# Nanobody design against a nucleotidyltransferase domain-containing protein

Target sequence: MDKHLSKTDCFSGYPKEISDIVSKLKEFYKPEMVILFGSWARGDYSEGSDVDFLIVKRTKRRPLWRRVDVRRIVGTDIPMDVVVYTPREFEELQKSGSAFLKDVLKEGKILYEKG

Starting nanobody: QVQLVESGGGPVEAGGSLRLSCAASGRTDEIKTMAWFRQAPGKEREFLSVLKWFSGATSIADSVKGRFTMSRDPAKITVYLQMNGLKPEDTAVYYCAALTGFLFDGLEDEEKYDDWGQGTQVTVSS

Computed backbone of the complex, before any changes:
């Protein structure tokens, strides 16, 4: 499908709900990176499919609370699944060859990378 | 894996300009970060500039800010280092480096980069 992630102009072709989510994250959560993955990134989603996000965020919050923080900021009715890593966690998983992260980076689309 | 070839070095008079190029080949679709370093004779390797490939964002070391600029050509998987106002102390071997993973911290640390070019000599005469 899509072999590499596109440049920062990644909102083309996605529903307004996704662009709204990313805009809120950029403004109020201020992550280092936001990646869309799963069925939505592959283009094979069905009605009711969760929107899957991987977020890289500098935070001292324990993993359980990071998802709560994101959902609180986004405030959407759309079913979404969120995984949040710190830069250190992401880099360690990348270095160790995490199968999950390899799949996310292979099929995922970067929607935001802090400049 | 990734092969990097620098070009554009050579002799130049003080006050002059050079543009270095670094062309990447091999598994270039996985490159996420590229950087320029230099090493003057008898000195440690010095970070100059880094470019994040997805966003195109760059950062320049304070020592060369205002004189050096990093840029890219995404169609060729090539980065450039534009060097203006060259001084004799800029005499060094200039190296291009790449990483096929994302890097959020330690962008200036040479040990973070896996792939390196052979270097190109820049010699600035008075």
């Amino acid at each position: 499908m899509d072999k590499h992630l596109s440049k920062t102009d990644c909102f083309s072709g996605y529903p307004k709900e996704i662009s709204d989510i990313v805009s809120k994250l950029k403004e109020f959560y201020k992550p280092e990176m936001v990646i869309l993955f799963g069925s939505w990134a592959r283009g094979d989603y069905s009605e009711g499919s969760d929107v899957d996000f991987l977020i890289v965020k500098r935070t001292k919050r324990r993993p359980l609370w990071r998802r709560v923080d994101v959902r609180r900021i986004v405030g959407t009715d759309i079913p979404m699944d969120v995984v949040v890593y710190t830069p250190r966690e992401f880099e360690e998983l990348q270095k160790s060859g995490s199968a999950f992260l390899k799949d996310v980076l292979k099929e995922g689309k970067i929607l935001y990378e802090k400049g | 894996q990734v092969q990097l070839v620098e070009s554009g070095g050579g002799p130049v008079e003080a006050g002059g300009s050079l543009r270095l190029s670094c062309a990447a080949s091999g598994r270039t679709d996985e490159i996420k970060t590229m950087a320029w370093f230099r090493q003057a004779p008898g000195k440690e390797r010095e970070f100059l500039s880094v470019l994040k490939w997805f966003s195109g964002a760059t950062s320049i070391a304070d020592s060369v800010k205002g004189r050096f600029t990093m840029s890219r050509d995404p169609a060729k998987i090539t980065v450039y280092l534009q060097m203006n106002g060259l001084k004799p102390e800029d005499t060094a071997v200039y190296y291009c480096a790449a990483l096929t993973g994302f890097l959020f911290d330690g962008l200036e640390d040479e040990e973070k980069y896996d792939d390196w070019g052979q270097g190109t000599q820049v010699t600035v005469s008075s």

The site on this nucleotidyltransferase domain-containing protein spans helices (P87, F90, E91, Q94, L105), strands (E32, M33, V56, I110, E113) and loops (R58, K114, G115). The starting nanobody places CDR2 around target E113, while CDR3 sets F102 and F104 against largely nonpolar surface and pairs D105 with target R58. Numbering is sequential along each chain, not by an antibody scheme.

All structures and binding effects here are computed, not measured. Each candidate is built on and compared with the reference, the best design so far.

## 1. D29N+F104Y

With D29N+F104Y applied, binding is predicted to be greatly reduced. No reliable pose emerges. Binder D29 in CDR1 has no stable contact, whereas F104 lies against target E32, M33, V56, P87, F90 and E91. An added hydroxyl may fit poorly there, though the replacements are not tested separately.

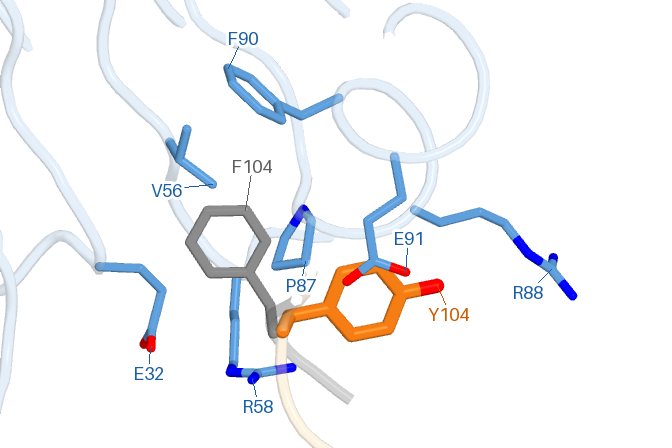
F104Y overlaid on the reference pose near target V56, P87 and F90, with the old side chain gray, the new one orange and target residues blue. In every panel, a dashed line is a polar contact in that particular model; the discussion ignores those that don't recur across predictions.

## 2. S55A+E108R

The short version for S55A+E108R: likely better binding. Binder A55 keeps serine's backbone hydrogen bond to target E113 and now also packs against that residue. Binder K52 gains a hydrogen bond to the target K114 backbone, while D105 loses its backbone bond to target E91. CDR3 position 108 has no lasting contact before or after, but arginine may suit the acidic site electrostatically. Either replacement could be responsible, and both enter the reference.

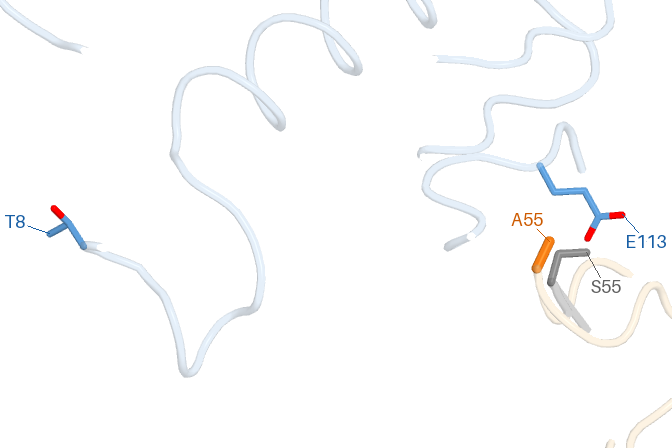
S55A beside target T8 and E113.

## 3. L103N

For this binder, L103N is expected to hinder binding severely. Binder L103 only grazes target E91, yet with asparagine the complex cannot be placed confidently. The contacts do not explain this; leucine may help shape the loop between F102 and F104.

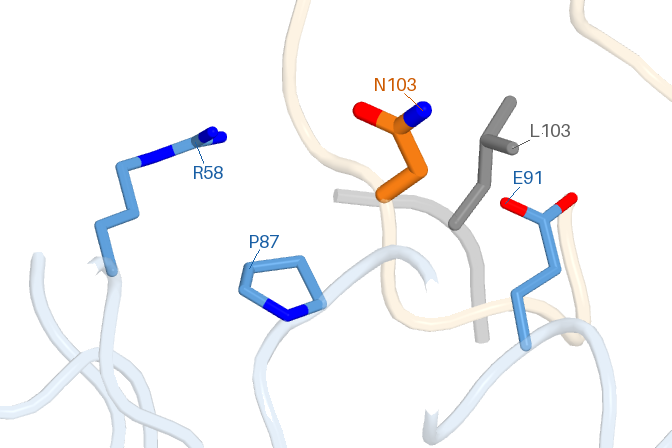
L103N near target R58, P87 and E91.

## 4. G101T

Our model estimates that G101T boosts binding. Both residues merely brush target Q94, so no new contact accounts for the gain. Replacing flexible glycine may steady CDR3 just ahead of F102. T101 is carried forward.

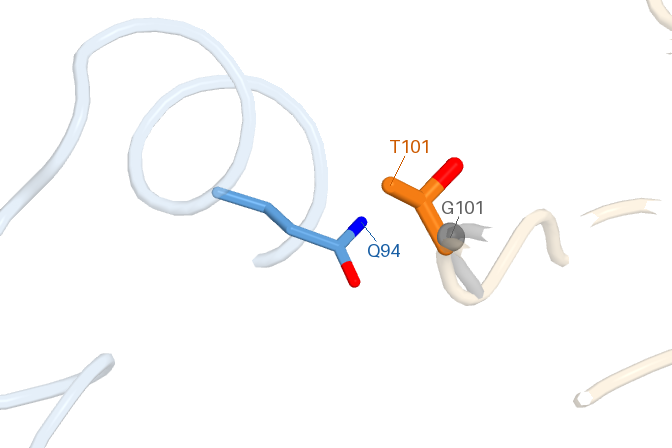
G101T beside target Q94.

## 5. L103N+F104L+D105Y

The predicted outcome of L103N+F104L+D105Y is a large loss of target engagement. There is no dependable pose. The candidate removes both the F104 ring and the charge that binder D105 offers target R58. However, L103N is already damaging alone, so little can be inferred about the other replacements.

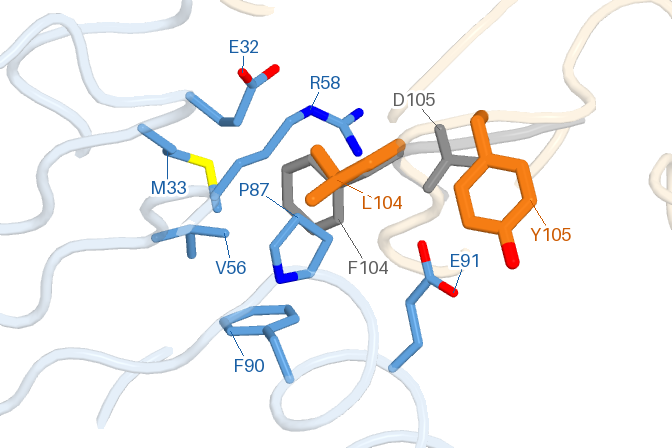
F104L and D105Y overlaid on the reference pose near target V56, R58, P87 and F90.

## 6. A55N

A55N, applied to this binder, yields predicted binding about equal to the reference. Asparagine hydrogen-bonds to the target E113 backbone, replacing alanine's backbone bond and packing. Binder K52 stops packing against target E113, while L103 settles against target E91. These exchanges appear to balance, and the reference keeps A55.

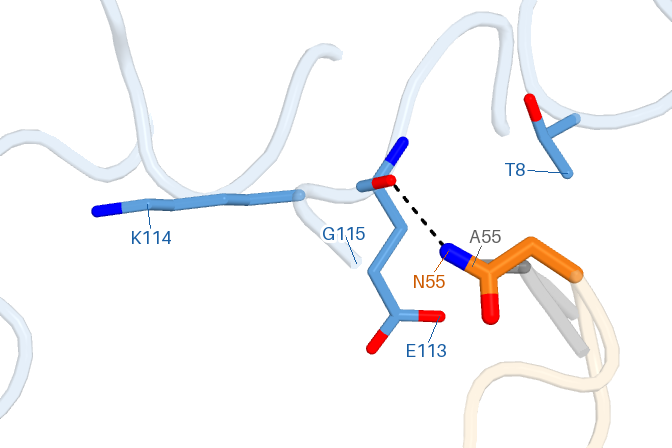
A55N near target E113, K114 and G115.

## 7. K52Q+D105F

With K52Q+D105F applied, binding is presumably much reduced. The prediction gives no trustworthy pose. In the reference, binder K52 contacts target E113 and K114, and D105 forms a salt bridge with target R58, although it also sits near the like-charged target E91. Losing either binder charge could explain the drop.

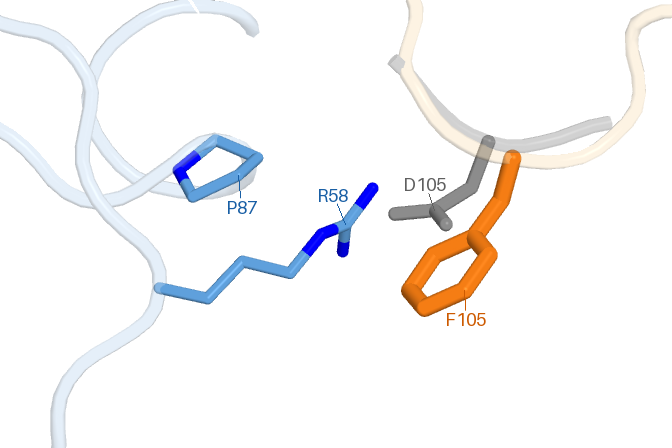
D105F overlaid on the reference pose near target R58 and P87.

## 8. F54L+A57E+F102Y

The short version for F54L+A57E+F102Y: likely far worse binding. Binder Y102 gains a hydrogen bond to target E113 but gives up packing against target L105 and I110. Binder L54 keeps only target I110, and E57 still rests on target G115. Binder K52 and A55 also lose their hydrogen bonds. The tyrosine hydroxyl may disturb CDR2's hold, or the new glutamate may be repelled by the acidic surface.

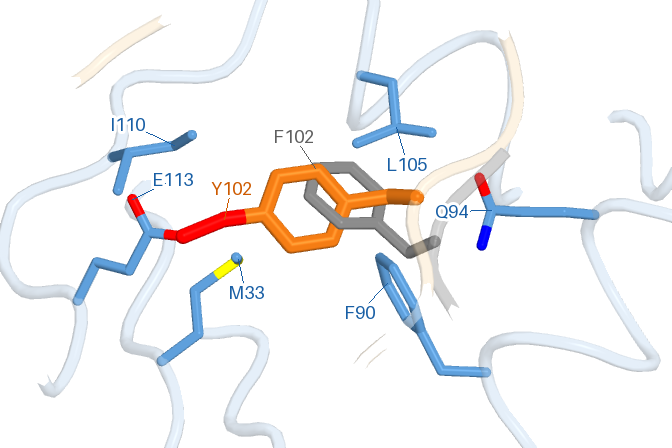
F102Y among target M33, F90, L105, I110 and E113.

## 9. F102W+L103I+F104Y

For this binder, F102W+L103I+F104Y is predicted to hinder binding heavily. Binder W102 reaches target E113 but leaves target L105. Binder I103 packs against target E91, while Y104 loses both its packing and its backbone bond there. The larger aromatics may fit less snugly than phenylalanine, though no replacement is isolated.

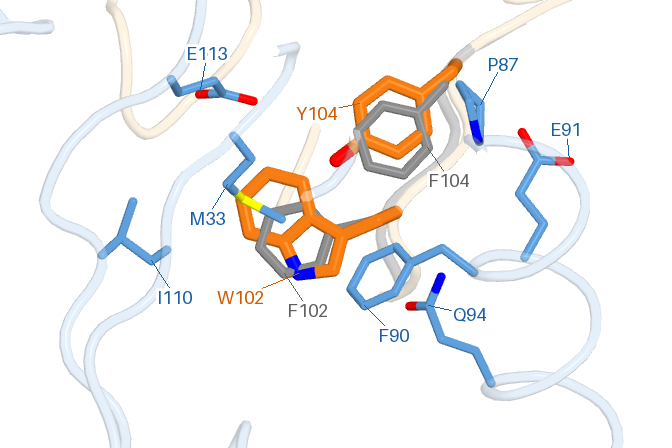
F102W and F104Y near target M33, P87, F90, E91 and I110.

## 10. T101R

Our model estimates that T101R leaves binding essentially unchanged. Arginine, like threonine, makes only glancing contact with target Q94. This fits the idea that the position benefits from losing glycine more than from any particular side chain. T101 stays.

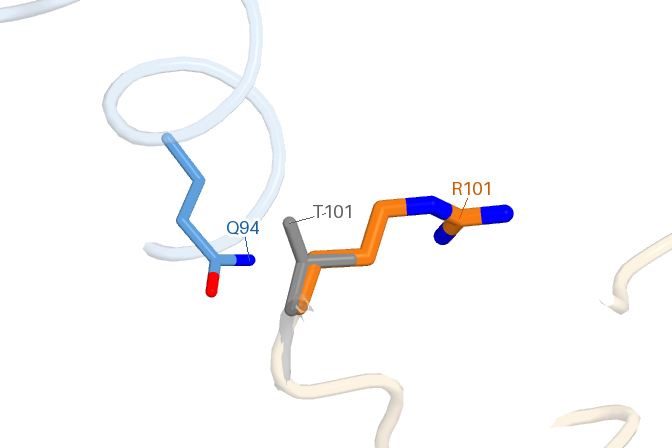
T101R beside target Q94.

## 11. K52R

The computed outcome of K52R is a large loss of engagement. Arginine forms a salt bridge with target E113 but lacks lysine's bond to the target K114 backbone. The pose shifts: binder F54 picks up target L105 and G108, while A55 and A57 lose target E113 and G115. The bulkier group apparently displaces CDR2, costing more than the salt bridge returns.

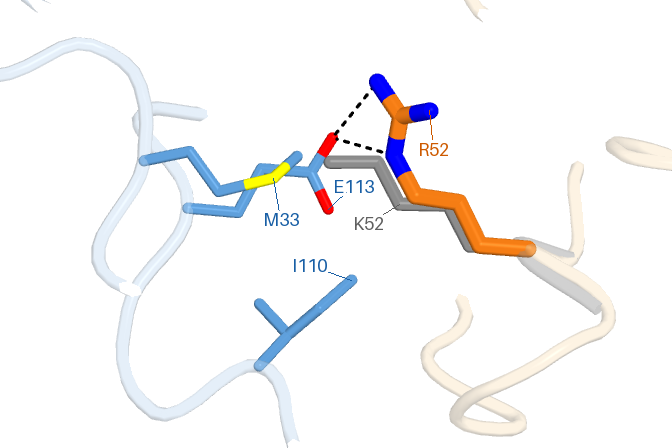
K52R near target M33, I110 and E113, with the old binder overlaid on the new pose.

## 12. K52D+F104W

K52D+F104W, applied to this binder, yields a much looser binder in the prediction. No convincing pose is found. Aspartate would put negative charge where lysine meets target E113, and tryptophan may crowd the surface around target P87 and F90. Either could be enough.

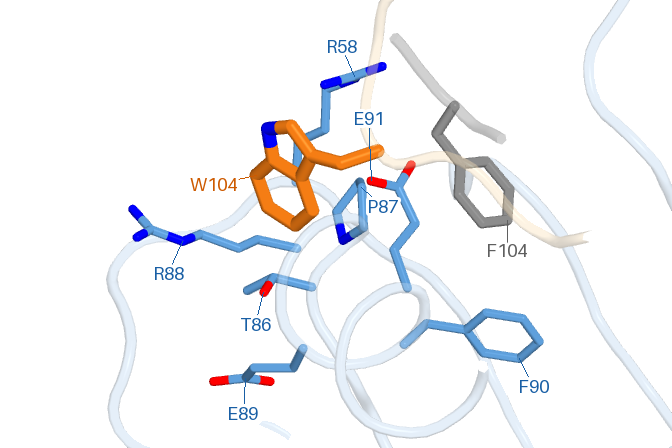
F104W overlaid on the reference pose near target R58, P87, F90 and E91.

## 13. T101Q+F102V

With T101Q+F102V applied, binding is presumably reduced. Binder Q101 now packs against target Q94. Binder V102 keeps the backbone bond to that residue and its contact with target F90, but loses target M33, L105 and I110. Valine is probably too short to cover this nonpolar patch, although its effect is not isolated.

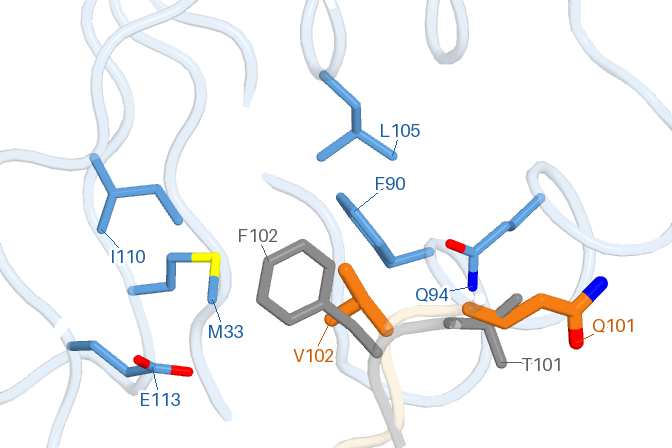
T101Q and F102V near target M33, F90, Q94, L105 and I110.

## 14. F54Q+A55I

The short version for F54Q+A55I: likely little change. The pose shifts, with binder Q54 keeping target I110 but leaving target E113. Binder I55 packs against target E113 without alanine's backbone bond. Position 54 seems not to need an aromatic ring, at least in this pairing. Neither replacement is kept.

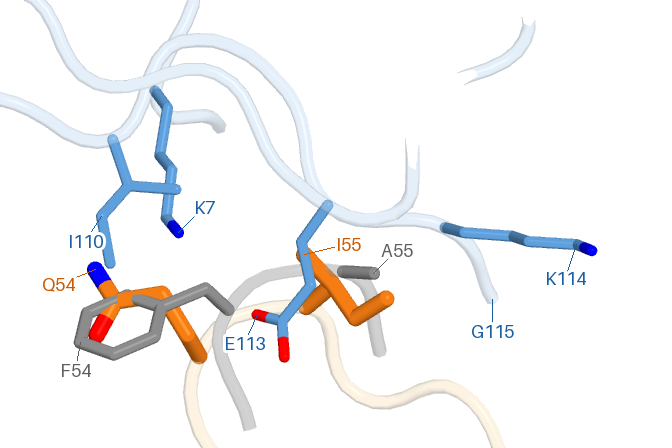
F54Q and A55I near target I110, E113 and K114.

## 15. F102Q

For this binder, F102Q is expected to hinder binding greatly. Glutamine still meets target L105 and I110 but loses target M33, F90 and the backbone bond to Q94. The pose moves, and binder F104 stops packing against target E91. As a lone replacement, this suggests directly that a polar amide cannot stand in for the ring.

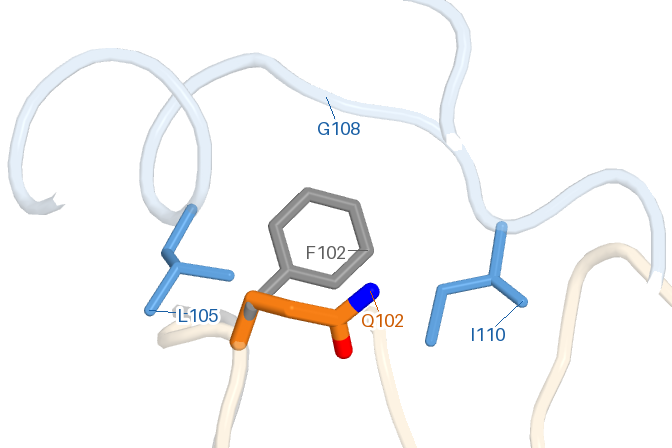
F102Q near target L105, G108 and I110, with the old binder overlaid on the new pose.

## 16. K32R+F54N+A55N

Our model estimates that K32R+F54N+A55N boosts binding. Binder N54 retains packing against target I110 and hydrogen-bonds to target E113, whose backbone bonds to N55. In CDR1, R32 lightly touches target L105, where lysine has no steady contact. Amide donors plausibly suit the glutamate, but A55N alone is neutral, so the gain may come from the other replacements or the combination. This candidate becomes the reference.

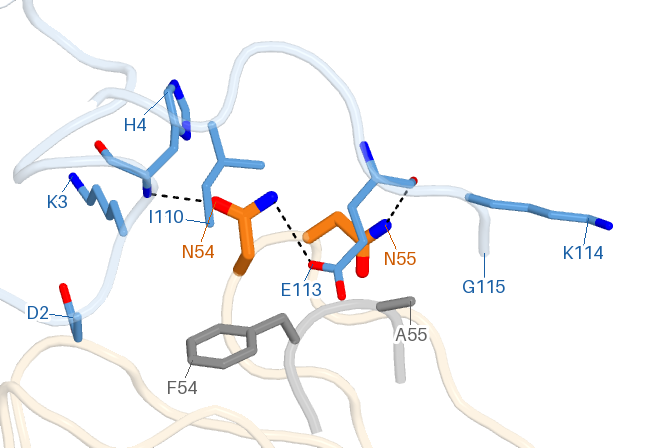
F54N and A55N near target I110, E113, K114 and G115.

## 17. T101K+F104R+D105T

The predicted outcome of T101K+F104R+D105T is a steep loss of engagement. The complex has no reliable pose. Binder R104 would bring charge onto a largely nonpolar surface beside target R58, and T105 cannot form the salt bridge. These seem likelier causes than K101, since arginine is tolerated at that position.

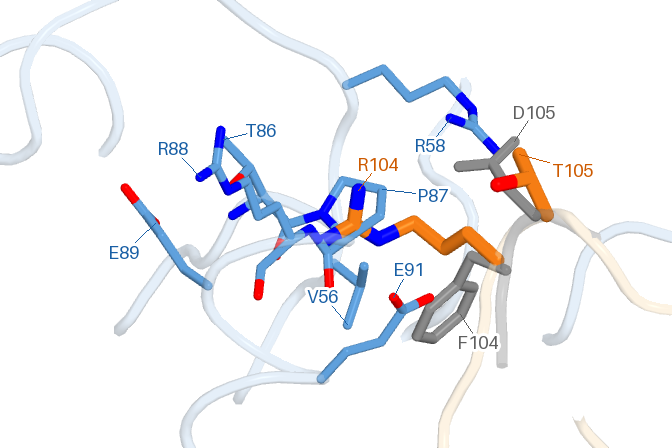
F104R and D105T overlaid on the reference pose near target V56, R58, P87 and E91.

## 18. R32S

R32S, applied to this binder, yields a predicted looser binder. Serine loses arginine's light touch on target L105, while binder L103 gains packing against target E91. So faint a contact hardly explains the decline; arginine's length or charge may matter more. R32 stays.

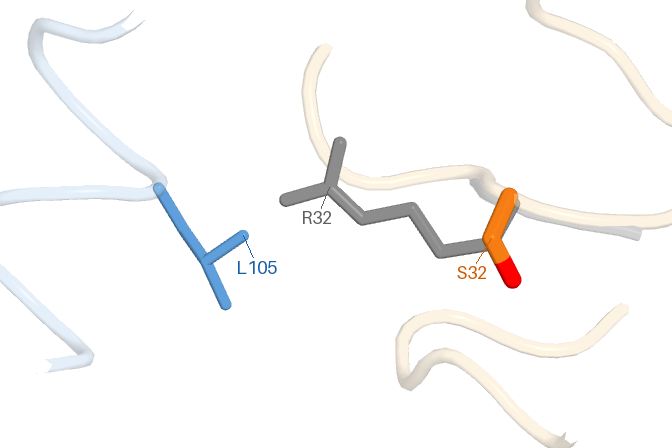
R32S near target L105.

## What this target wants from a binder

The best design is candidate 16, which carries K32R+F54N+S55N+G101T+E108R and is predicted to bind far better than the start, with a confidently modelled interface.

Final nanobody: QVQLVESGGGPVEAGGSLRLSCAASGRTDEIRTMAWFRQAPGKEREFLSVLKWNNGATSIADSVKGRFTMSRDPAKITVYLQMNGLKPEDTAVYYCAALTTFLFDGLRDEEKYDDWGQGTQVTVSS

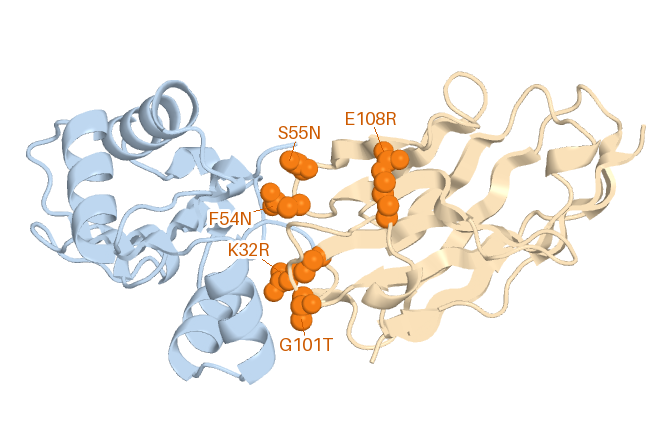
The final complex, with the target pale blue, the binder pale orange and side chains that differ from the start as orange spheres.

The predictions favor keeping the CDR3 core intact. Binder F102 covers target M33, F90, L105 and I110, and F104 lies against target M33, V56, P87 and F90, with backbone bonds securing both. Binder L103 sits between them, and D105 pairs with target R58. Every candidate that alters this stretch is predicted to bind worse, though positions 104 and 105 only ever change alongside others.

In CDR2, the predictions favor lysine at 52, bonded to the target K114 backbone, with A57 resting on target G115. Positions 54 and 55 are more forgiving, and the best design uses asparagines to hydrogen-bond with target E113. At the edge of the interface, threonine or arginine appears to suit binder position 101, and arginine is preferred to serine at 32.

The changes to avoid, on these predictions, are resizing either CDR3 phenylalanine or making it polar, putting asparagine at 103, removing the D105 charge and replacing K52, even with arginine. A new hydrogen bond or salt bridge does not appear to pay when neighboring contacts are lost with it.